Side chains at the interface of a minibinder and a DUF4351 protein

An arginine stood out in this target site, a long, positively charged side chain set among leucines and threonines on neighbouring helices, with a proline-containing loop close by. The target was a DUF4351 domain-containing protein from Sorangium cellulosum, possibly just one domain of it, and the binder was a helical minibinder of 93 residues.

Target sequence: MTALGRQGRQAGEREGRQEGQRSTLLKQLRLRFGELPEPVVARVRAADAAQIEGWTERVLTSPTLDDCLTER

Starting binder: PSPEARRIIDQVLRELGEDPEEFTVQQALVAIATAVKRLADRLGMSRSDARSMIKELVARNRARLASEGRETVSRDELRRMMEASLDELEAAA

Folding the sequences together gives this model.
Amino acid sequence: MTALGRQGRQAGEREGRQEGQRSTLLKQLRLRFGELPEPVVARVRAADAAQIEGWTERVLTSPTLDDCLTER
Amino acid sequence: PSPEARRIIDQVLRELGEDPEEFTVQQALVAIATAVKRLADRLGMSRSDARSMIKELVARNRARLASEGRETVSRDELRRMMEASLDELEAAA
């Protein structure tokens, strides 16, 4: 196994994990807040890992969708 | 649990899907928060009181699962956790 082959596999695994995290967050948002506006869905799908992680923490206690997605 | 609480719990469990037999702590806490919010709305609680109860019940359930070393809960356990949380909400209302 070469370093380049290992690098490519790791990048693919990282991208798949990030996409899984986005899908999971969308399900949690829909459970908490109901049907999501299309701009919100697009925003979550375009978000980077740090944003997804932060929103996943906020989904537990935020009173509204807007409050959950507001950055500090 | 009251008939309304029971309906909400069944609804939330259906929305989680019928296939998963176990849930992560995060999934379980989101479900609890959802059920608590829905019942609080039905009881006519103020936004401030509902928010406080959601935070308290989520924190208590998270702390208990952490003290038990749990990383997942079964569907039956989640049902019981929601029942306990909603019973407490109704007692406080």

All structures and outcomes here came from computer predictions of the interface, and none from measurement. Each mutant carried one edit to the binder and was compared with the current lead, which at first was the starting design.

L16W replaced a leucine in the binder's first helix that rested against target L31. The mutant was a poorer predicted binder. The tryptophan still touched L31, and it added packing and a backbone hydrogen bond with target K27. The added contacts did not explain the decline, although the broad ring may have fitted this spot less well than leucine.

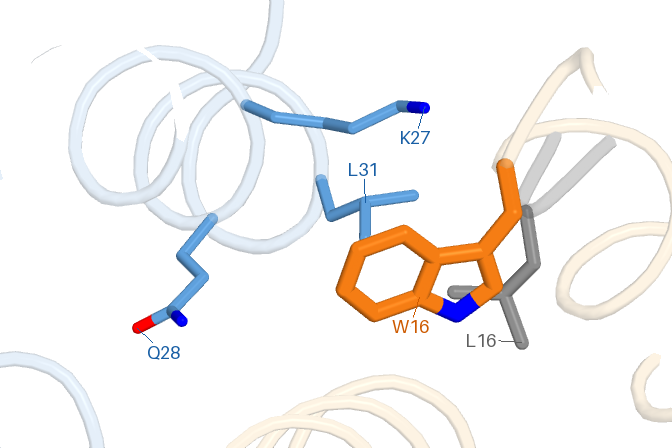
L16W is shown with the old side chain in gray, the new one in orange, and target K27, Q28 and L31 in blue. In every panel, a dashed line is a polar contact in that particular model; some don't hold up in repeat predictions, and the text doesn't count them.

D76E lengthened an acidic side chain in the fourth helix that had no stable contact with the target. Predicted affinity was essentially unchanged, and the edit was not kept. The glutamate did not engage the target either, and it preserved the charge, so the interface probably saw little difference.

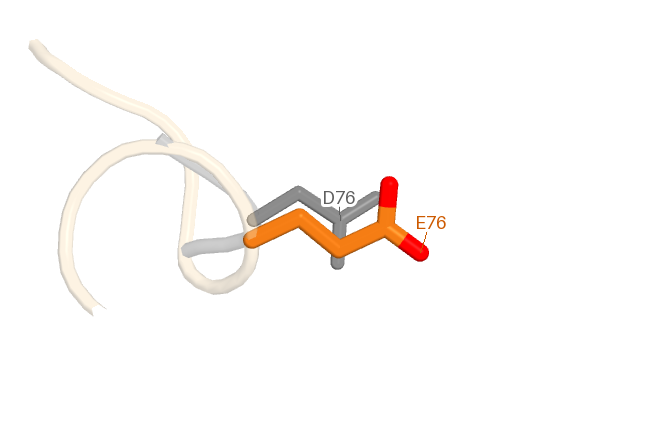
D76E is shown with no target residue near enough to draw.

A31Y put a tyrosine in the second helix, where the binder's alanine only grazed target L31. Predicted affinity was far lower. The mutant could not be placed on the target with confidence, so its contacts were uncertain. One possibility was that the position had no room for an aromatic ring.

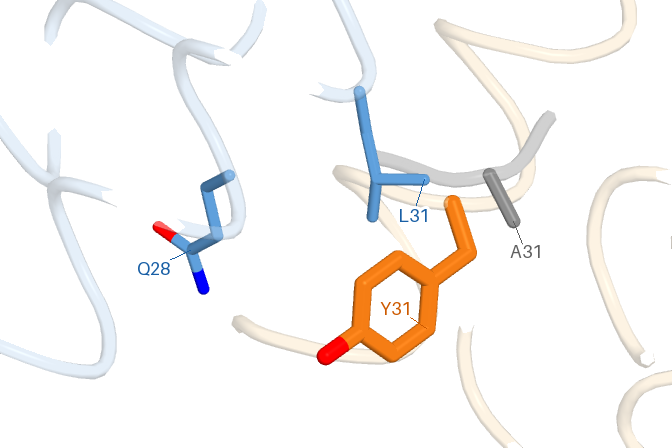
A31Y is shown beside target Q28 and L31.

R62A cut back an arginine in the third helix that lightly brushed target L60. This mutant was expected to be a much weaker binder. No reliable bound arrangement emerged, and so faint a contact hardly accounted for the loss. The arginine's charge or reach may have helped to orient the binder.

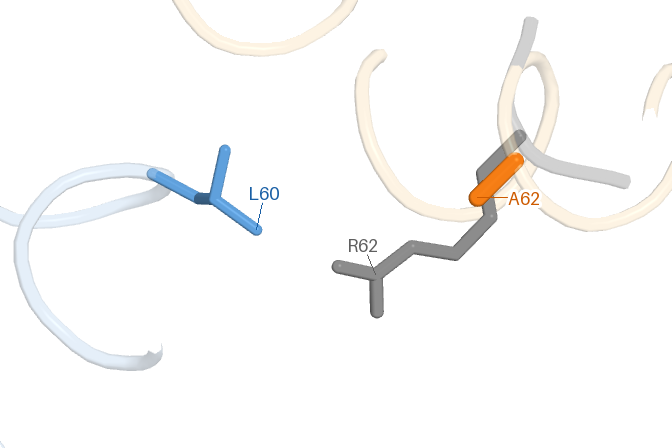
R62A is shown with target L60.

L29Y exchanged a second-helix leucine, in marginal contact with target L60, for tyrosine. The result was a far poorer predicted binder. Its position on the target was uncertain. A longer, rigid ring with a polar tip may have been unable to settle where the branched aliphatic side chain had been.

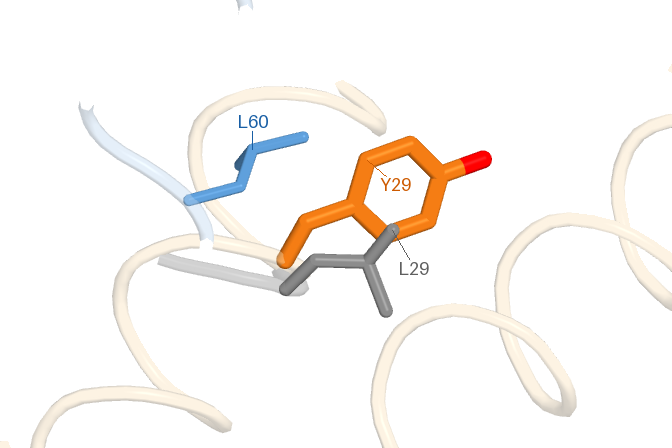
L29Y appears next to target L60.

R38N shortened a second-helix arginine that hydrogen bonded to the backbone of target L31. Predicted affinity was lower. The asparagine made no lasting contact with the target, although binder V30 gained packing against L31. Asparagine can donate hydrogen bonds too, but it was probably too short to reach the same backbone.

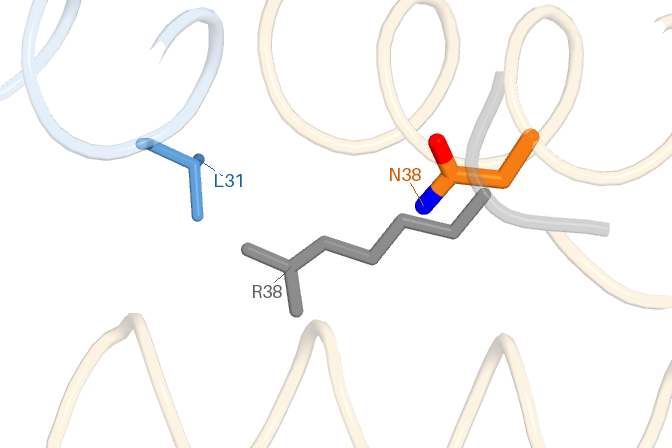
R38N is shown with target L31.

A31E introduced a negative charge in place of the alanine at the fringe of target L31. The mutant was expected to be a far weaker binder. As with tyrosine, the prediction gave no dependable placement. Since an aromatic and an acidic replacement both fared badly, their shared excess of size over alanine was the simplest inference.

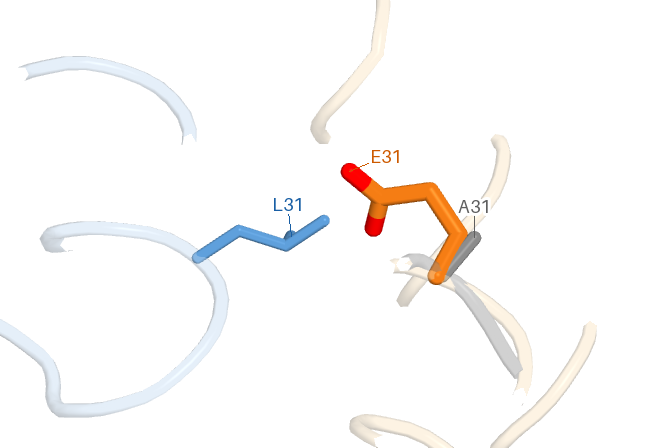
A31E is laid onto the earlier design's pose, with target L31 drawn.

A33S added a hydroxyl to a second-helix alanine that lay against target R32. This was a far better predicted binder, and it became the current lead. The serine kept the packing and formed hydrogen bonds to R32 and to the backbone of target L60. It probably suited the spot because it could satisfy polar groups on two target helices while adding very little bulk.

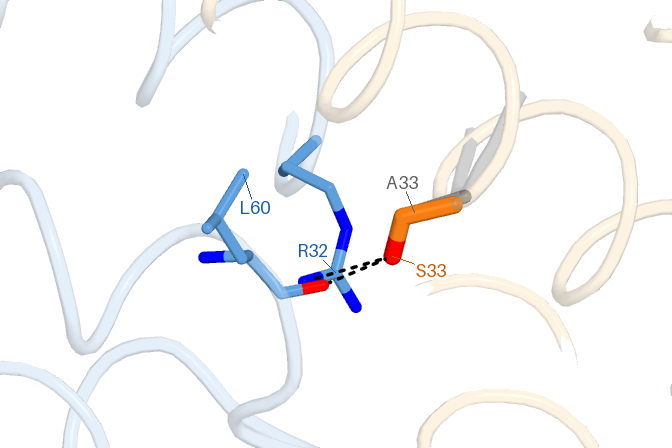
A33S is shown with target R32 and L60.

R38I, made on the A33S lead, substituted a branched hydrophobic residue for the arginine that bonded to the backbone of target L31. Predicted affinity fell sharply. The isoleucine scarcely reached L31. Binder V30 gained packing with target V59 and L60, and binder S33 with L60, but binder Q26 lost its hold on target Q28 and its hydrogen bond to the backbone of target T56. Together with R38N, this suggested that a long hydrogen bond donor at position 38 helped to seat the second helix.

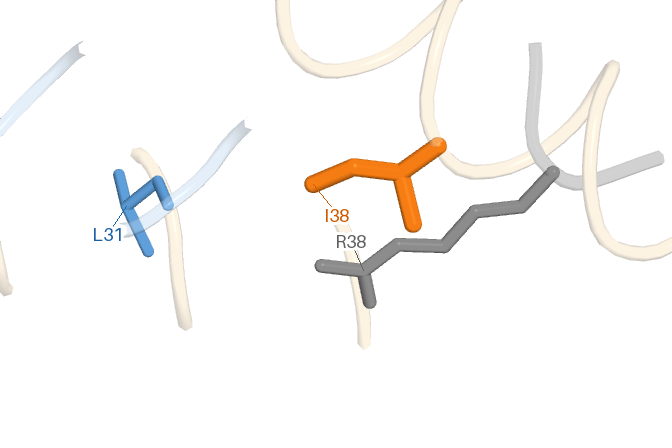
R38I appears alongside target L31.

K37F replaced a second-helix lysine that just skimmed P63 in the target's loop. Predicted affinity was higher, and A33S+K37F became the current lead. The phenylalanine packed against target R32, T61, S62 and P63. Binder V30 and S33 gained contact with target L60 and binder R47 with P63, while binder V58 lost contact with T61. The ring probably filled the space between the arginine and the loop, and removing a positive charge near R32 may also have helped.

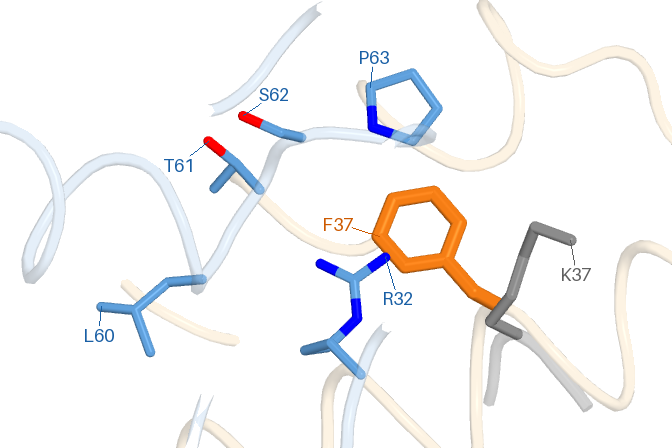
K37F is shown among target R32, L60, T61, S62 and P63.

S52A removed the hydroxyl from a third-helix serine that had no persistent target contact. The mutant was neither a better nor a poorer predicted binder, and the current lead stood. The alanine also stayed clear of the target. Alanine generally favors helices, but any such benefit did not show at the interface.

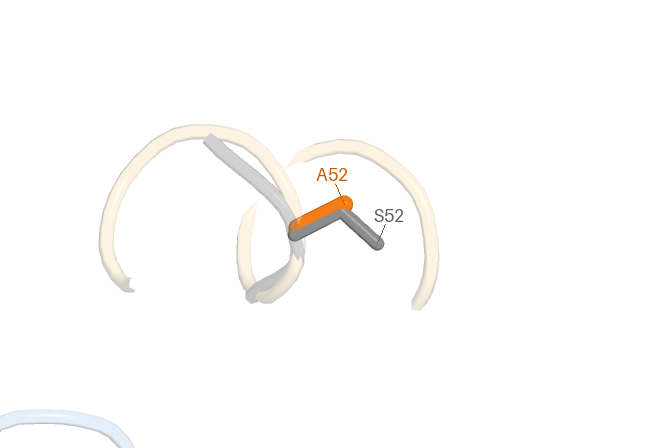
S52A is shown without target residues, as none lies close enough.

L29E placed a carboxylate at the binder's leucine 29, which in the current lead packed against target L60. A weaker binder was predicted. The glutamate still touched L60, and binder R51 gained packing with target T61. However, binder L16 came away from target L31, and binder Q26 lost its packing with target Q28 and L60. Taken with L29Y, this suggested that a moderately sized aliphatic residue was a better neighbour for L60 than a charge or a large ring.

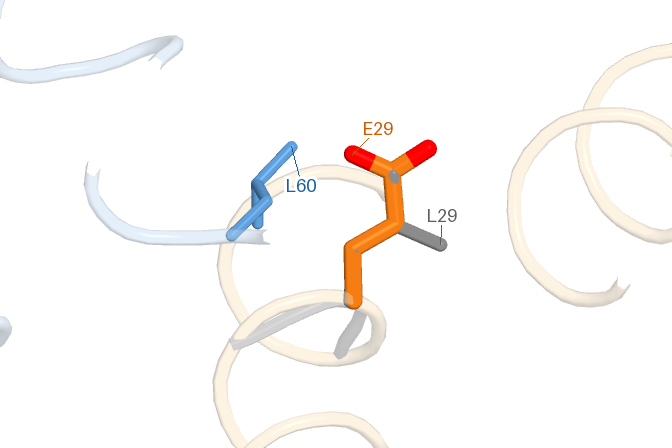
L29E is shown beside target L60.

D76E was tried again, now on A33S+K37F, where the fourth-helix aspartate still had no regular partner on the target. Predicted affinity stayed about level, and the edit was left behind. The glutamate found no partner either. Elsewhere, binder R51 lost a hydrogen bond to the backbone of target T61, apparently at little cost.

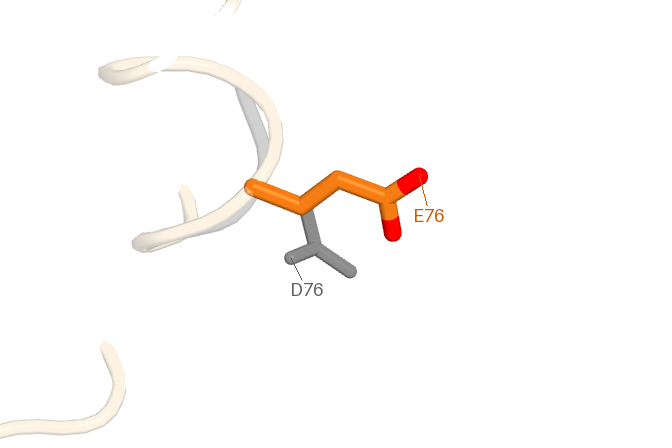
D76E is shown on this later design, with no target residue within drawing range.

R47H swapped a third-helix arginine that leaned on target P63 for histidine. The mutant was expected to bind about as strongly as the current lead, which was retained. The histidine also packed against P63. This contact seemed to depend on offering the proline a surface, more than on arginine's length or charge.

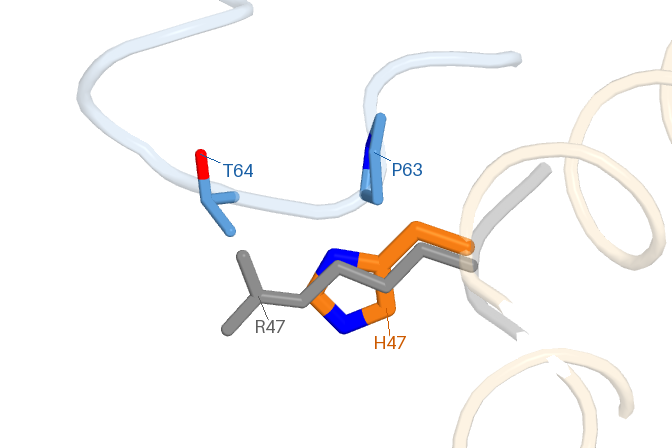
R47H is shown with target P63 and T64.

Q27E turned a second-helix amide with no consistent target contact into an acid. It gave a comparable predicted binder and was not carried forward. The glutamate likewise stayed out of the interface, which probably explained why the charge was tolerated. Binder L16 lost its packing with target L31 without an evident penalty.

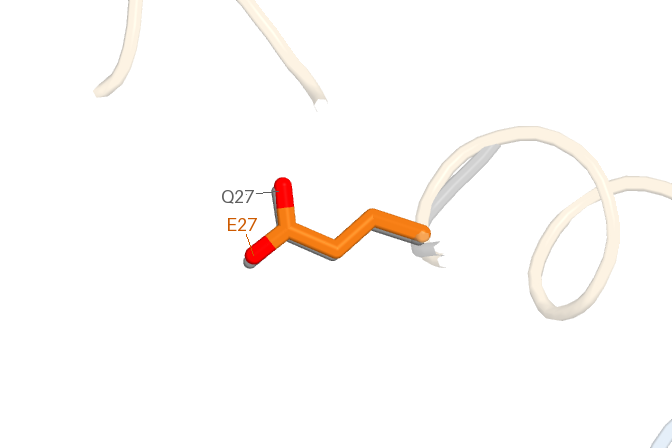
Q27E is shown with no target residue close enough to include.

R64A trimmed a third-helix arginine that did not steadily touch the target. Predicted affinity hardly moved, and the current lead remained. The alanine made no steady contact, and binder Q26 lost its packing with target L60. The contrast with R62A showed how differently the same substitution could fare two residues along a helix, where side chains point in quite different directions.

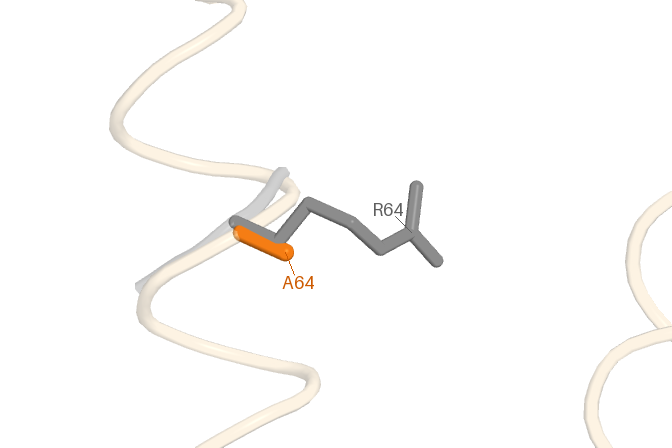
R64A appears without any target residue, none being near enough.

V12W enlarged a first-helix valine that made only glancing contact with target L31. The mutant was a much poorer predicted binder. The tryptophan still only grazed L31, while binder E15 and T34 both lost their packing against it. The large ring may have pushed the binder's first and second helices out of the arrangement that cradled this leucine.

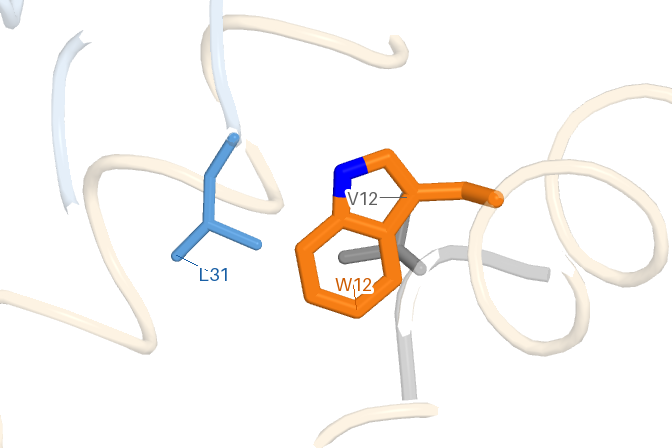
V12W is shown near target L31.

R51L replaced a third-helix arginine that hydrogen bonded to the backbone of target T61 and formed a salt bridge with target D67. Expected binding strength was about the same, and the edit was not adopted. The leucine only brushed T61, and binder S33 lost its hydrogen bond to target R32 and its packing with target L60. The contacts did not explain this tolerance, though exposed polar interactions often yield little net gain because water competes for them.

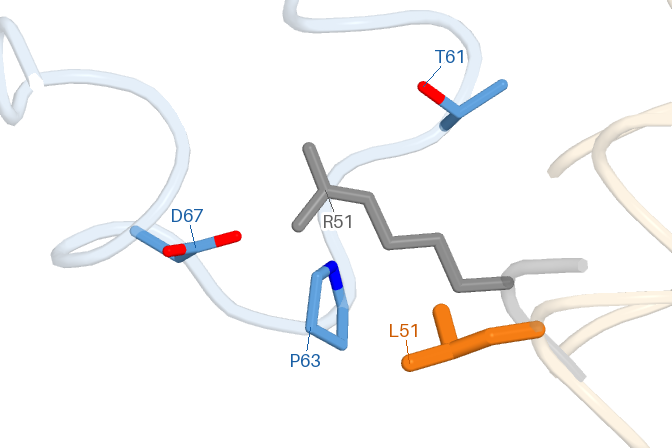
R51L is shown with target T61, P63 and D67.

The best design overall was A33S+K37F. It was a far better predicted binder than the starting design, and its interface was modelled with confidence.

Final binder: PSPEARRIIDQVLRELGEDPEEFTVQQALVAISTAVFRLADRLGMSRSDARSMIKELVARNRARLASEGRETVSRDELRRMMEASLDELEAAA

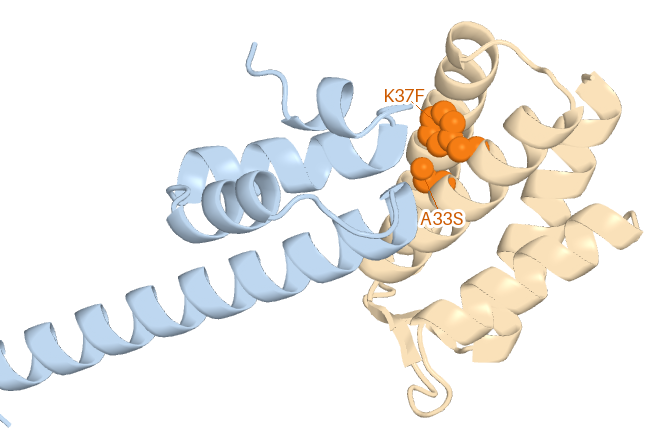
The whole final complex is shown with the target in pale blue, the binder in pale orange, and the side chains changed by A33S+K37F as orange spheres.

The predictions favored a binder whose second helix carried the interface, lying across target Q28, L31, R32 and L60. They preferred a small hydrogen-bonding serine at binder position 33, beside R32 and the L60 backbone, and a phenylalanine at 37, against R32 and the target stretch from T61 to P63. Arginine was favored at 38 to reach the L31 backbone, and leucine at 29 to meet L60. Binder Q26, V30 and T34 completed this face, although no edit tested them directly.

On the flanks, the predictions favored modest aliphatic residues at binder positions 12 and 16, near target L31, and arginine at 62, which formed a salt bridge with target E57 in the final model. Binder I54 and K55 against target T61, and binder V58 against target L60, added untested support from the third helix. Binder positions 27, 47, 51, 52, 64 and 76 accepted the replacements tried without benefit. The changes to avoid, by these predictions, were tryptophan at 12 or 16, tyrosine or glutamate at 29 or in place of the small alanine at 31, and shorter substitutes for the arginines at 38 and 62.